Designing an antibody Fv against NrdH-redoxin

A leucine in a surface loop marks this site on NrdH-redoxin from candidate phyla bacteria, and both chains of the starting antibody Fv gathered around it. All structures and binding outcomes described here were computed, not measured.

Target: MKEEKVIVYSTPVCMYCNMLKDWFDEKGVKYESIDVSQDPEKARFIAEKTGQLGVPVTQIGEGDFVLGFDQVKLTEILKLD

Starting design: VH: QVQLVQSGAEVKKPGSSVKVSCKASGGSFKYAAYSWVRQAPGQGLEWMGWIYPFLGLINYAQKFQGRVIITADESSNTAYMELNSLKSEDTAVYYCAKQRDLPNPEIGFFGQSFIDIWGQGTMVTVSS VL: DIVLTQTPLSLPVSLGDQASISCRSSQSLVLINGNNLLHWYLQKPGQSPKLLIYKASNRASGVPDRFSGSGSGTDFTLKISRVEAEDLGVYFCSQSVNVLVPTFGAGTKLELK

Co-folded model of the target and the binder:
């Protein structure tokens, strides 16, 4: 199975962003974290892909974007159970 | 209730610049996004750009890229739009508009943004 | 940019008529979460535009139920079941699917015959 790249778009003050990252750490998910408050180009990218300006947003591979801390959807896409 | 109060009408000469202010009251300034939209006499609405101060995100319509500068001052709850190198075809009413409340970034929810509240408009006339 | 085409550009009516305004988009306005980010604004003579319908079919606060929005994807309709004098003005559709570059239709002027 091909390993998909996982990117979490977040800000430091975001409570659910930090909960999501803690949950990924518990599940052993390898991910890159991007602080969109320090990266306007990435904030722009997420706005274009999702039609909204909120975080967290999890990108899995090229085409899957999960809005918010959605454990059910993240478990399904990442096959964590 | 959120209100947007804009600066008064201006008459300008071609080649000059104008800076329109938009003071927000009745809501959170730093977690809101503000658009600028103009309307030439007898014409439709033309989006110019917007600013979301919390993320430092600013975007301009391609037509105005290089001529428009949009800024925000959180200490005064005021957004600004400056249009440079004015031409007669820039004669229009300039509106600031607040987009519907974005998610509270300290909690981390998503939401869809769209223009909700409009200021009263600022007439800018460019004539020699 | 996403182009919005409104028809008709002018709609003469008598009070009490039903009115229907179309907005067609050059590309789908459906977000990944299923919402249609097409909005309607009314600009009465001498006033700023005001939000009327958001996300295709939701009436803004204070908007009478004679206004209804419908449609999905690329084709959207605003209907007024019984036109009143206060409904006269210019109706604009707008999209926020590209939140960075929202666009407007050219407007439909609702006016008395």

Binder residues carry H: for the heavy chain or L: for the light chain, and target residues have no prefix. Numbering is sequential along each chain, not by an antibody scheme. Each round edited the template, the best design up to that point, and edits were carried forward only when they came out ahead.

1. H:L102V shortened a CDR-H3 leucine that rested on Leu53, while L:N98L replaced a CDR-L3 asparagine with no stable target contact. The pair was predicted to be harmful. No reliable binding arrangement emerged, so contacts could not explain the loss.

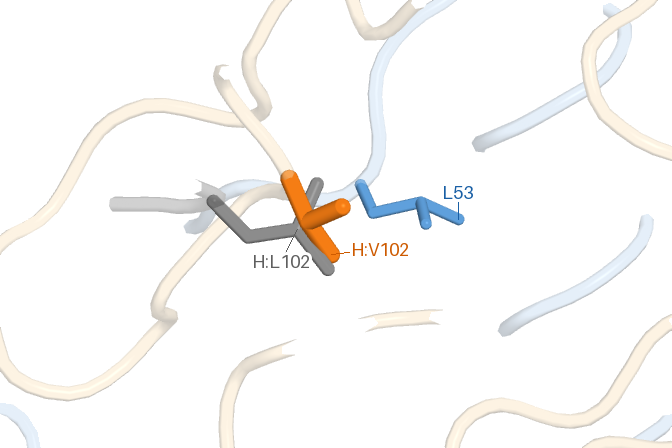
H:L102V overlaid on the earlier pose near Leu53, with the old side chain gray, the new one orange and the target blue. Dashes in these pictures mark polar contacts in a single prediction; only those that persist from model to model count as bonds in the text.

2. L:L31N put a polar amide in place of a CDR-L1 leucine lying against Gly51. It came out ahead in the prediction and entered the template. The asparagine made no lasting contact, and H:Ile107 lost its backbone hydrogen bond to Tyr16, leaving the gain without an evident cause.

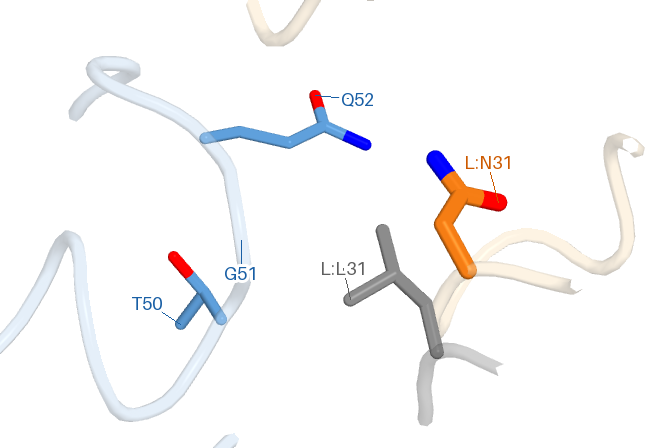
L:L31N beside Thr50, Gly51 and Gln52.

3. H:Y52F removed the hydroxyl from a CDR-H2 ring that leaned on Leu53. The edit was predicted to be harmless, but offered no gain. Phenylalanine kept the contact, suggesting that the ring did the packing and the hydroxyl added little.

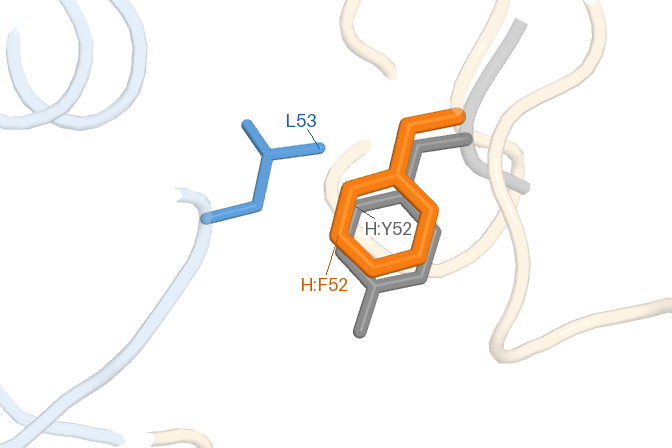
H:Y52F next to Leu53.

4. H:G111Y and H:Q112T changed adjacent CDR-H3 residues that each grazed Gln52. The prediction put this variant about level with the template. Threonine still only brushed Gln52, while tyrosine hydrogen-bonded to it through the backbone, an interaction that needs no aromatic ring.

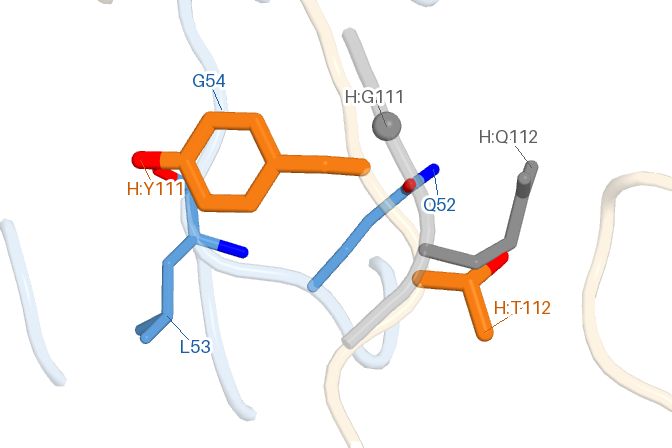
H:G111Y and H:Q112T with Gln52, Leu53 and Gly54.

5. H:G108W enlarged a CDR-H3 glycine that skimmed Cys14, Tyr16, Val55 and Pro56, and L:V97T altered a CDR-L3 valine just reaching Gly51. Together they were predicted to be harmless. Tryptophan settled against Tyr16 and Gly68, and H:Gln112 gained packing and a hydrogen bond with Gln52, yet the added contact brought no clear advantage.

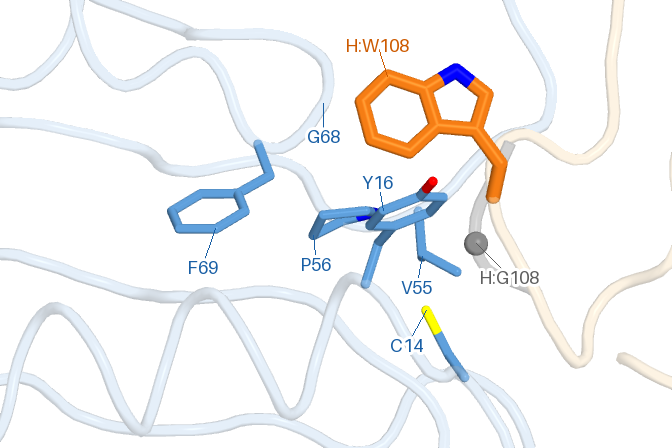
H:G108W among Cys14, Tyr16, Val55, Pro56, Gly68 and Phe69.

6. H:P103L replaced a CDR-H3 proline that had no persistent contact in this template. Predicted binding was essentially unchanged. Leucine found no partner either, which may explain the indifference.

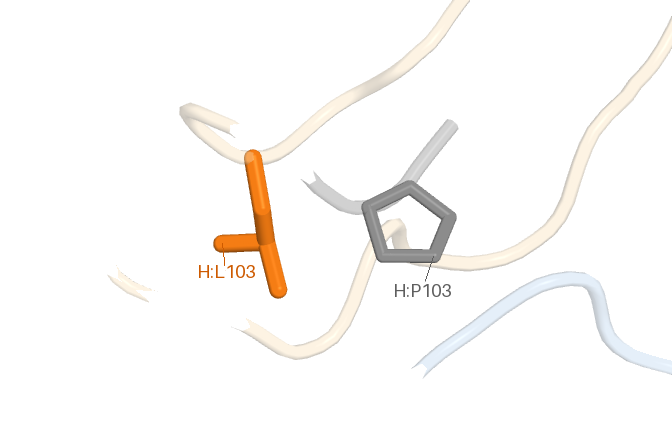
H:P103L, with the old binder superimposed on the new pose.

7. H:E106R reversed the charge of a CDR-H3 residue that touched Val13 and shared a backbone hydrogen bond with Met15. Alongside it, L:L100F enlarged a CDR-L3 leucine resting on Ala47 and Glu48. The variant came out neither ahead nor behind in the prediction. Arginine lay along Gly68, Phe69 and Asp70, bonding backbone to backbone with Phe69, and phenylalanine added Arg44 to the leucine's contacts. One set of interactions was apparently traded for another of similar worth.

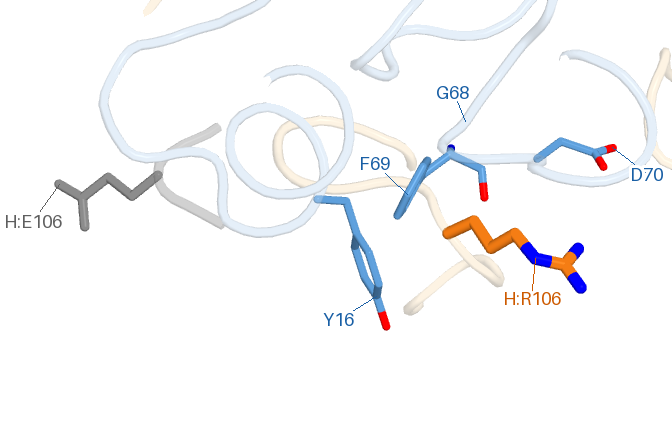
H:E106R with Tyr16, Gly68, Phe69 and Asp70.

8. L:N31G and L:I32S trimmed CDR-L1, where the asparagine had no regular partner and the isoleucine touched Leu67. Trimming both was predicted to be harmless. Serine hydrogen-bonded to the Thr50 backbone and H:Ile107 regained its bond to Tyr16, perhaps offsetting the lost hydrophobic contact.

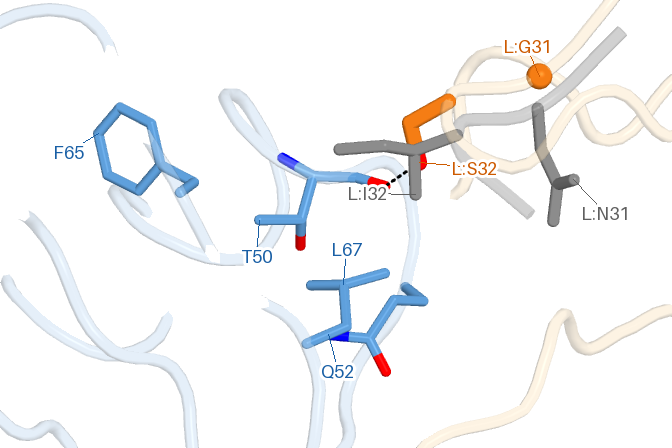
L:N31G and L:I32S near Thr50, Gln52, Phe65 and Leu67.

9. L:V97L and L:L100Y added bulk to CDR-L3, at the valine grazing Gly51 and the leucine on Ala47 and Glu48. This design came out behind in the prediction and could not be placed reliably on the target. Threonine and phenylalanine had been tolerated at these respective positions, so crowding by the larger replacements was possible, though neither could be singled out.

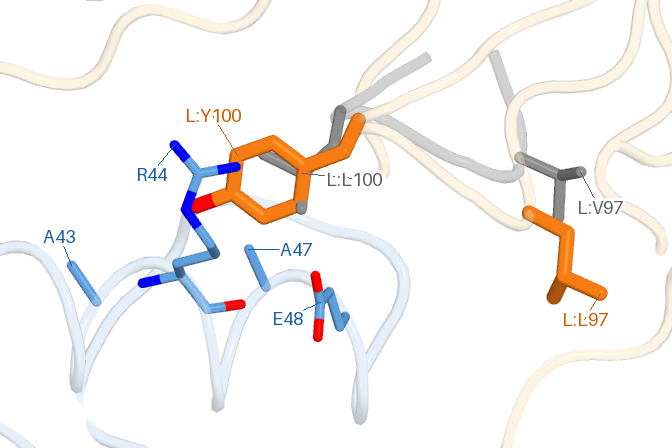
L:V97L and L:L100Y with Ala43, Arg44, Ala47 and Glu48.

10. In CDR-H3, H:D101Y replaced an aspartate lacking stable contacts, and H:F110E replaced a phenylalanine that by then only brushed Gln52 and Gly54. The pair was predicted to be helpful and joined the template. Tyrosine stayed out of steady contact, but glutamate nestled against Cys14 and Tyr16, hydrogen-bonded to the backbone of Met15 and Tyr16, and paired its own backbone with that of Val55. Nearby, H:Ile107 and H:Gly108 gained backbone bonds to Phe69, and H:Phe109 reached Leu67. Free backbone NH groups at the start of a helix suit a carboxylate, a plausible reason for the gain, although the edits were not tested separately.

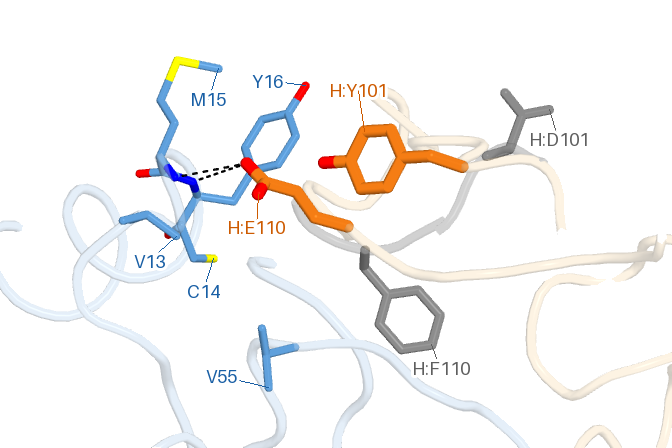
H:F110E and H:D101Y with Val13, Cys14, Met15, Tyr16 and Val55.

11. H:Y31N removed a CDR-H1 ring from Val13, and H:E110K reversed the charge of the glutamate bonded to Met15, Tyr16 and Val55. The prediction placed the variant behind. Asparagine had no lasting contact, lysine merely grazed Gly54, and the bond from H:Gly108 to Phe69 disappeared, as did CDR-H2 packing on Ser37 and Ala43. Lysine's ammonium group cannot accept hydrogen bonds from backbone NH groups, which may have contributed.

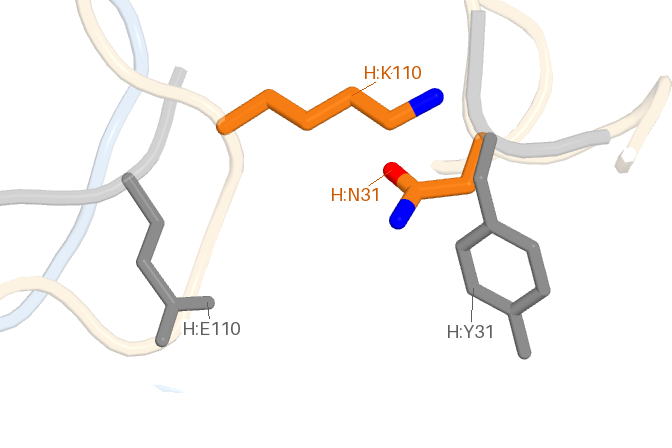
H:E110K and H:Y31N, with the old binder superimposed on the new pose.

12. H:G111S gave a side chain to the glycine skimming Leu53 and Gly54, while L:N33Y replaced a CDR-L1 asparagine lying on Leu67. The combination was predicted to be harmful. Serine made only glancing contact and tyrosine stayed on Leu67, but H:Gln112 lost its packing and backbone bond with Leu53, and L:Val99 lost its backbone bond with Gly51. The cost seemed to lie in disturbing other residues' hold on this target loop.

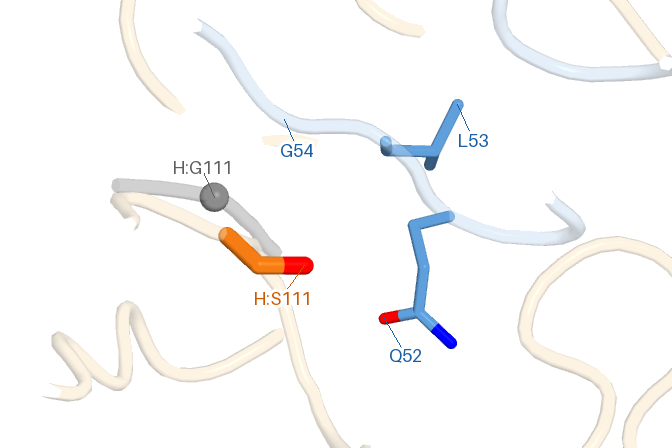
H:G111S beside Gln52, Leu53 and Gly54.

13. H:G108Y placed a ring on the glycine whose backbone bonded to Phe69. It came out behind in the prediction. Tyrosine lay against Tyr16 and H:Leu55 reached Leu53, but the Phe69 bond was gone, and H:Glu110 lost its Cys14 contact and its bonds to Met15 and Val55. Tryptophan had been tolerated here before the glutamate arrived, so bulk probably became costly once H:Glu110 occupied the space beside Tyr16.

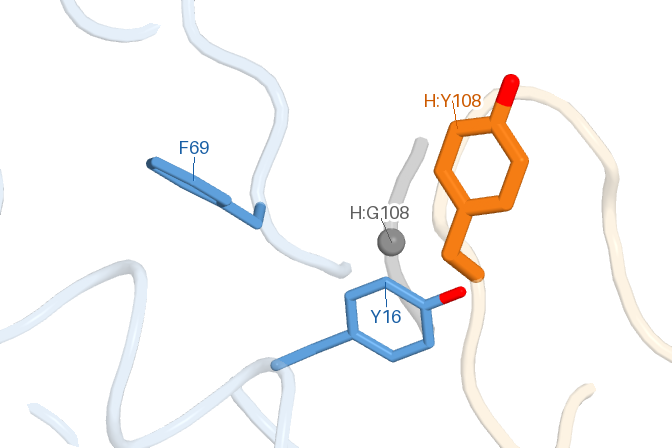
H:G108Y with Tyr16 and Phe69.

14. H:Y31N again removed the ring touching Val13, this time with H:Q112L, at the glutamine that packed and bonded backbone to backbone with Leu53. The variant came out far ahead in the prediction and became the template. Asparagine made no stable contact, while leucine kept both interactions with Leu53. H:Leu57 gained packing on Leu53 and H:Glu110 on Val55, although H:Phe54 left Thr11 and H:Leu55 left Val36 and Ala43. A better hydrophobic match around Leu53 was a likely explanation, but neither edit was tried alone.

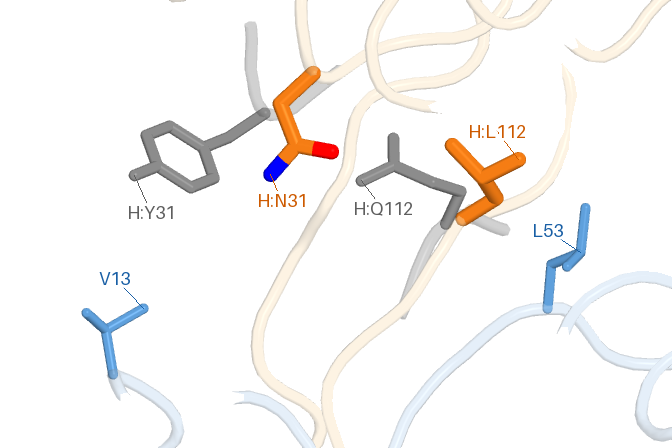
H:Q112L and H:Y31N with Val13 and Leu53.

15. H:G111P stiffened the glycine grazing Leu53 and Gly54, and H:L112T put a small polar residue in place of the leucine on Leu53. These edits were predicted to be very harmful. Proline met Gln52 and Leu67, but threonine had no steady partner. H:Leu57 left Leu53, and H:Glu110 lost its Cys14 contact and Val55 bond, even as CDR-H2 recovered Thr11, Val36 and Ala43. Both positions had tolerated change in round 4, suggesting that the loop's later arrangement was more demanding.

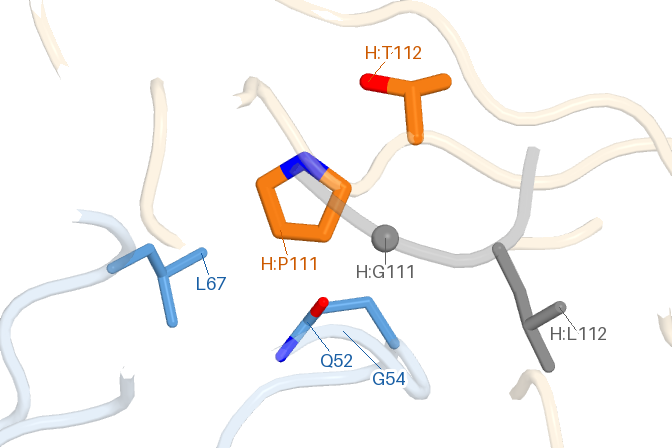
H:G111P and H:L112T near Gln52, Gly54 and Leu67.

16. H:F109L exchanged the CDR-H3 ring covering Gly54, Val55, Leu67 and Gly68 for a smaller, branched side chain. In the prediction it fell far behind. Leucine touched the same residues, yet H:Glu110 lost its packing on Val55 and H:Leu112 lost both interactions with Leu53. CDR-H2 again recovered its older contacts. The flat ring probably braced the neighboring residues in a way leucine could not.

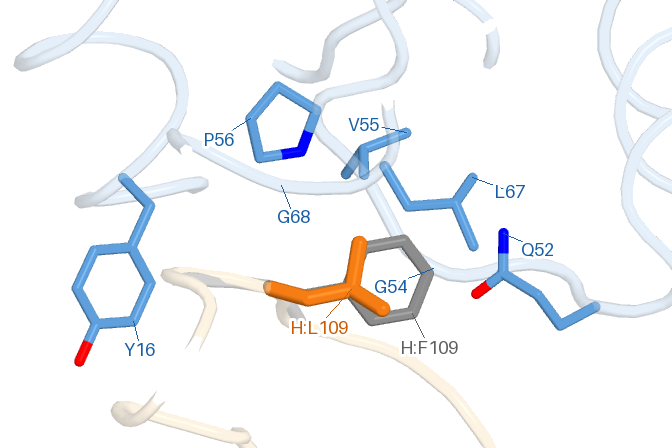
H:F109L among target residues including Gly54, Val55, Leu67 and Gly68.

17. H:Y52R introduced a charge where tyrosine lightly touched Leu53, and H:G108Y again replaced the glycine bonded to Phe69. The pair was predicted to be strongly harmful, and there was no dependable pose to interpret. H:G108Y had been unfavorable alone, but the arginine's share remained unknown.

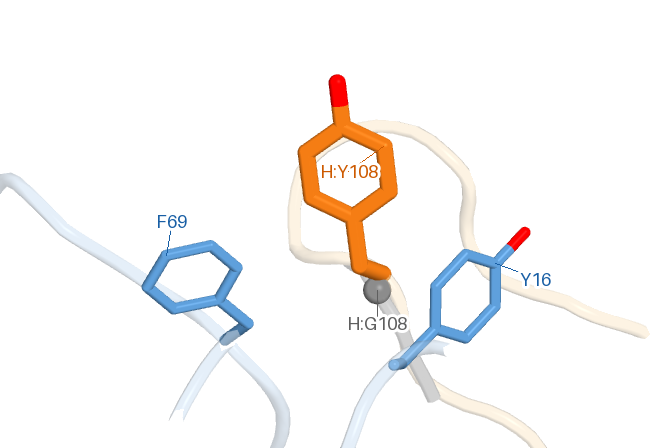
H:G108Y near Tyr16 and Phe69.

The best design came from round 14 and stood far ahead of the start in predicted binding, with a confidently modelled interface. It carried L:L31N, H:Y31N, H:D101Y, H:F110E and H:Q112L.

Final design: VH: QVQLVQSGAEVKKPGSSVKVSCKASGGSFKNAAYSWVRQAPGQGLEWMGWIYPFLGLINYAQKFQGRVIITADESSNTAYMELNSLKSEDTAVYYCAKQRYLPNPEIGFEGLSFIDIWGQGTMVTVSS VL: DIVLTQTPLSLPVSLGDQASISCRSSQSLVNINGNNLLHWYLQKPGQSPKLLIYKASNRASGVPDRFSGSGSGTDFTLKISRVEAEDLGVYFCSQSVNVLVPTFGAGTKLELK

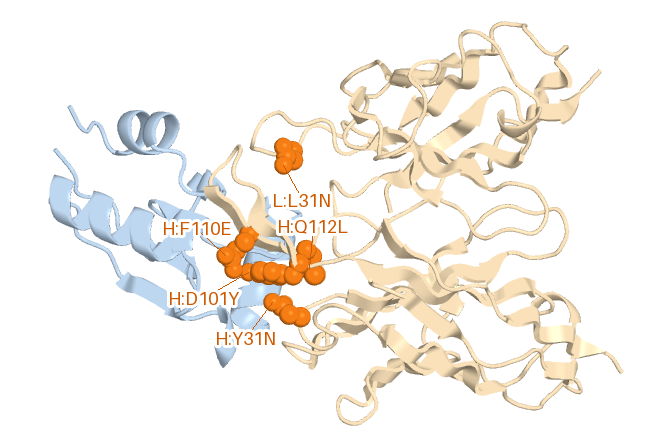
The final complex, with the target pale blue, the binder pale orange and side chains that differ from the start as orange spheres.

Against this target, the predictions favored a CDR-H3 that combined backbone hydrogen bonds to Leu53, Val55 and Phe69 with well-matched side chains. That meant glycine at H:108, an aromatic ring at H:109 over Gly54 and Leu67, glutamate at H:110 beside Cys14, and leucine at H:112 against Leu53, though the last two choices arrived with other edits. H:Trp50, H:Leu57 and L:Val99 completed the hydrophobic cover of Leu53, while L:Ile32 and L:Asn33 held Leu67, and L:Leu100 lay on Ala47 and Glu48.

Once this arrangement had formed, the predictions argued against bulk at H:108 and against losing the ring at H:109. Paired edits also cautioned against a positive charge at H:110, replacing H:Gly111, a small polar residue at H:112, and enlarging L:97 and L:100 together. Overall, the predictions rewarded a loop whose residues stayed seated together more than they rewarded extra contact at any single position.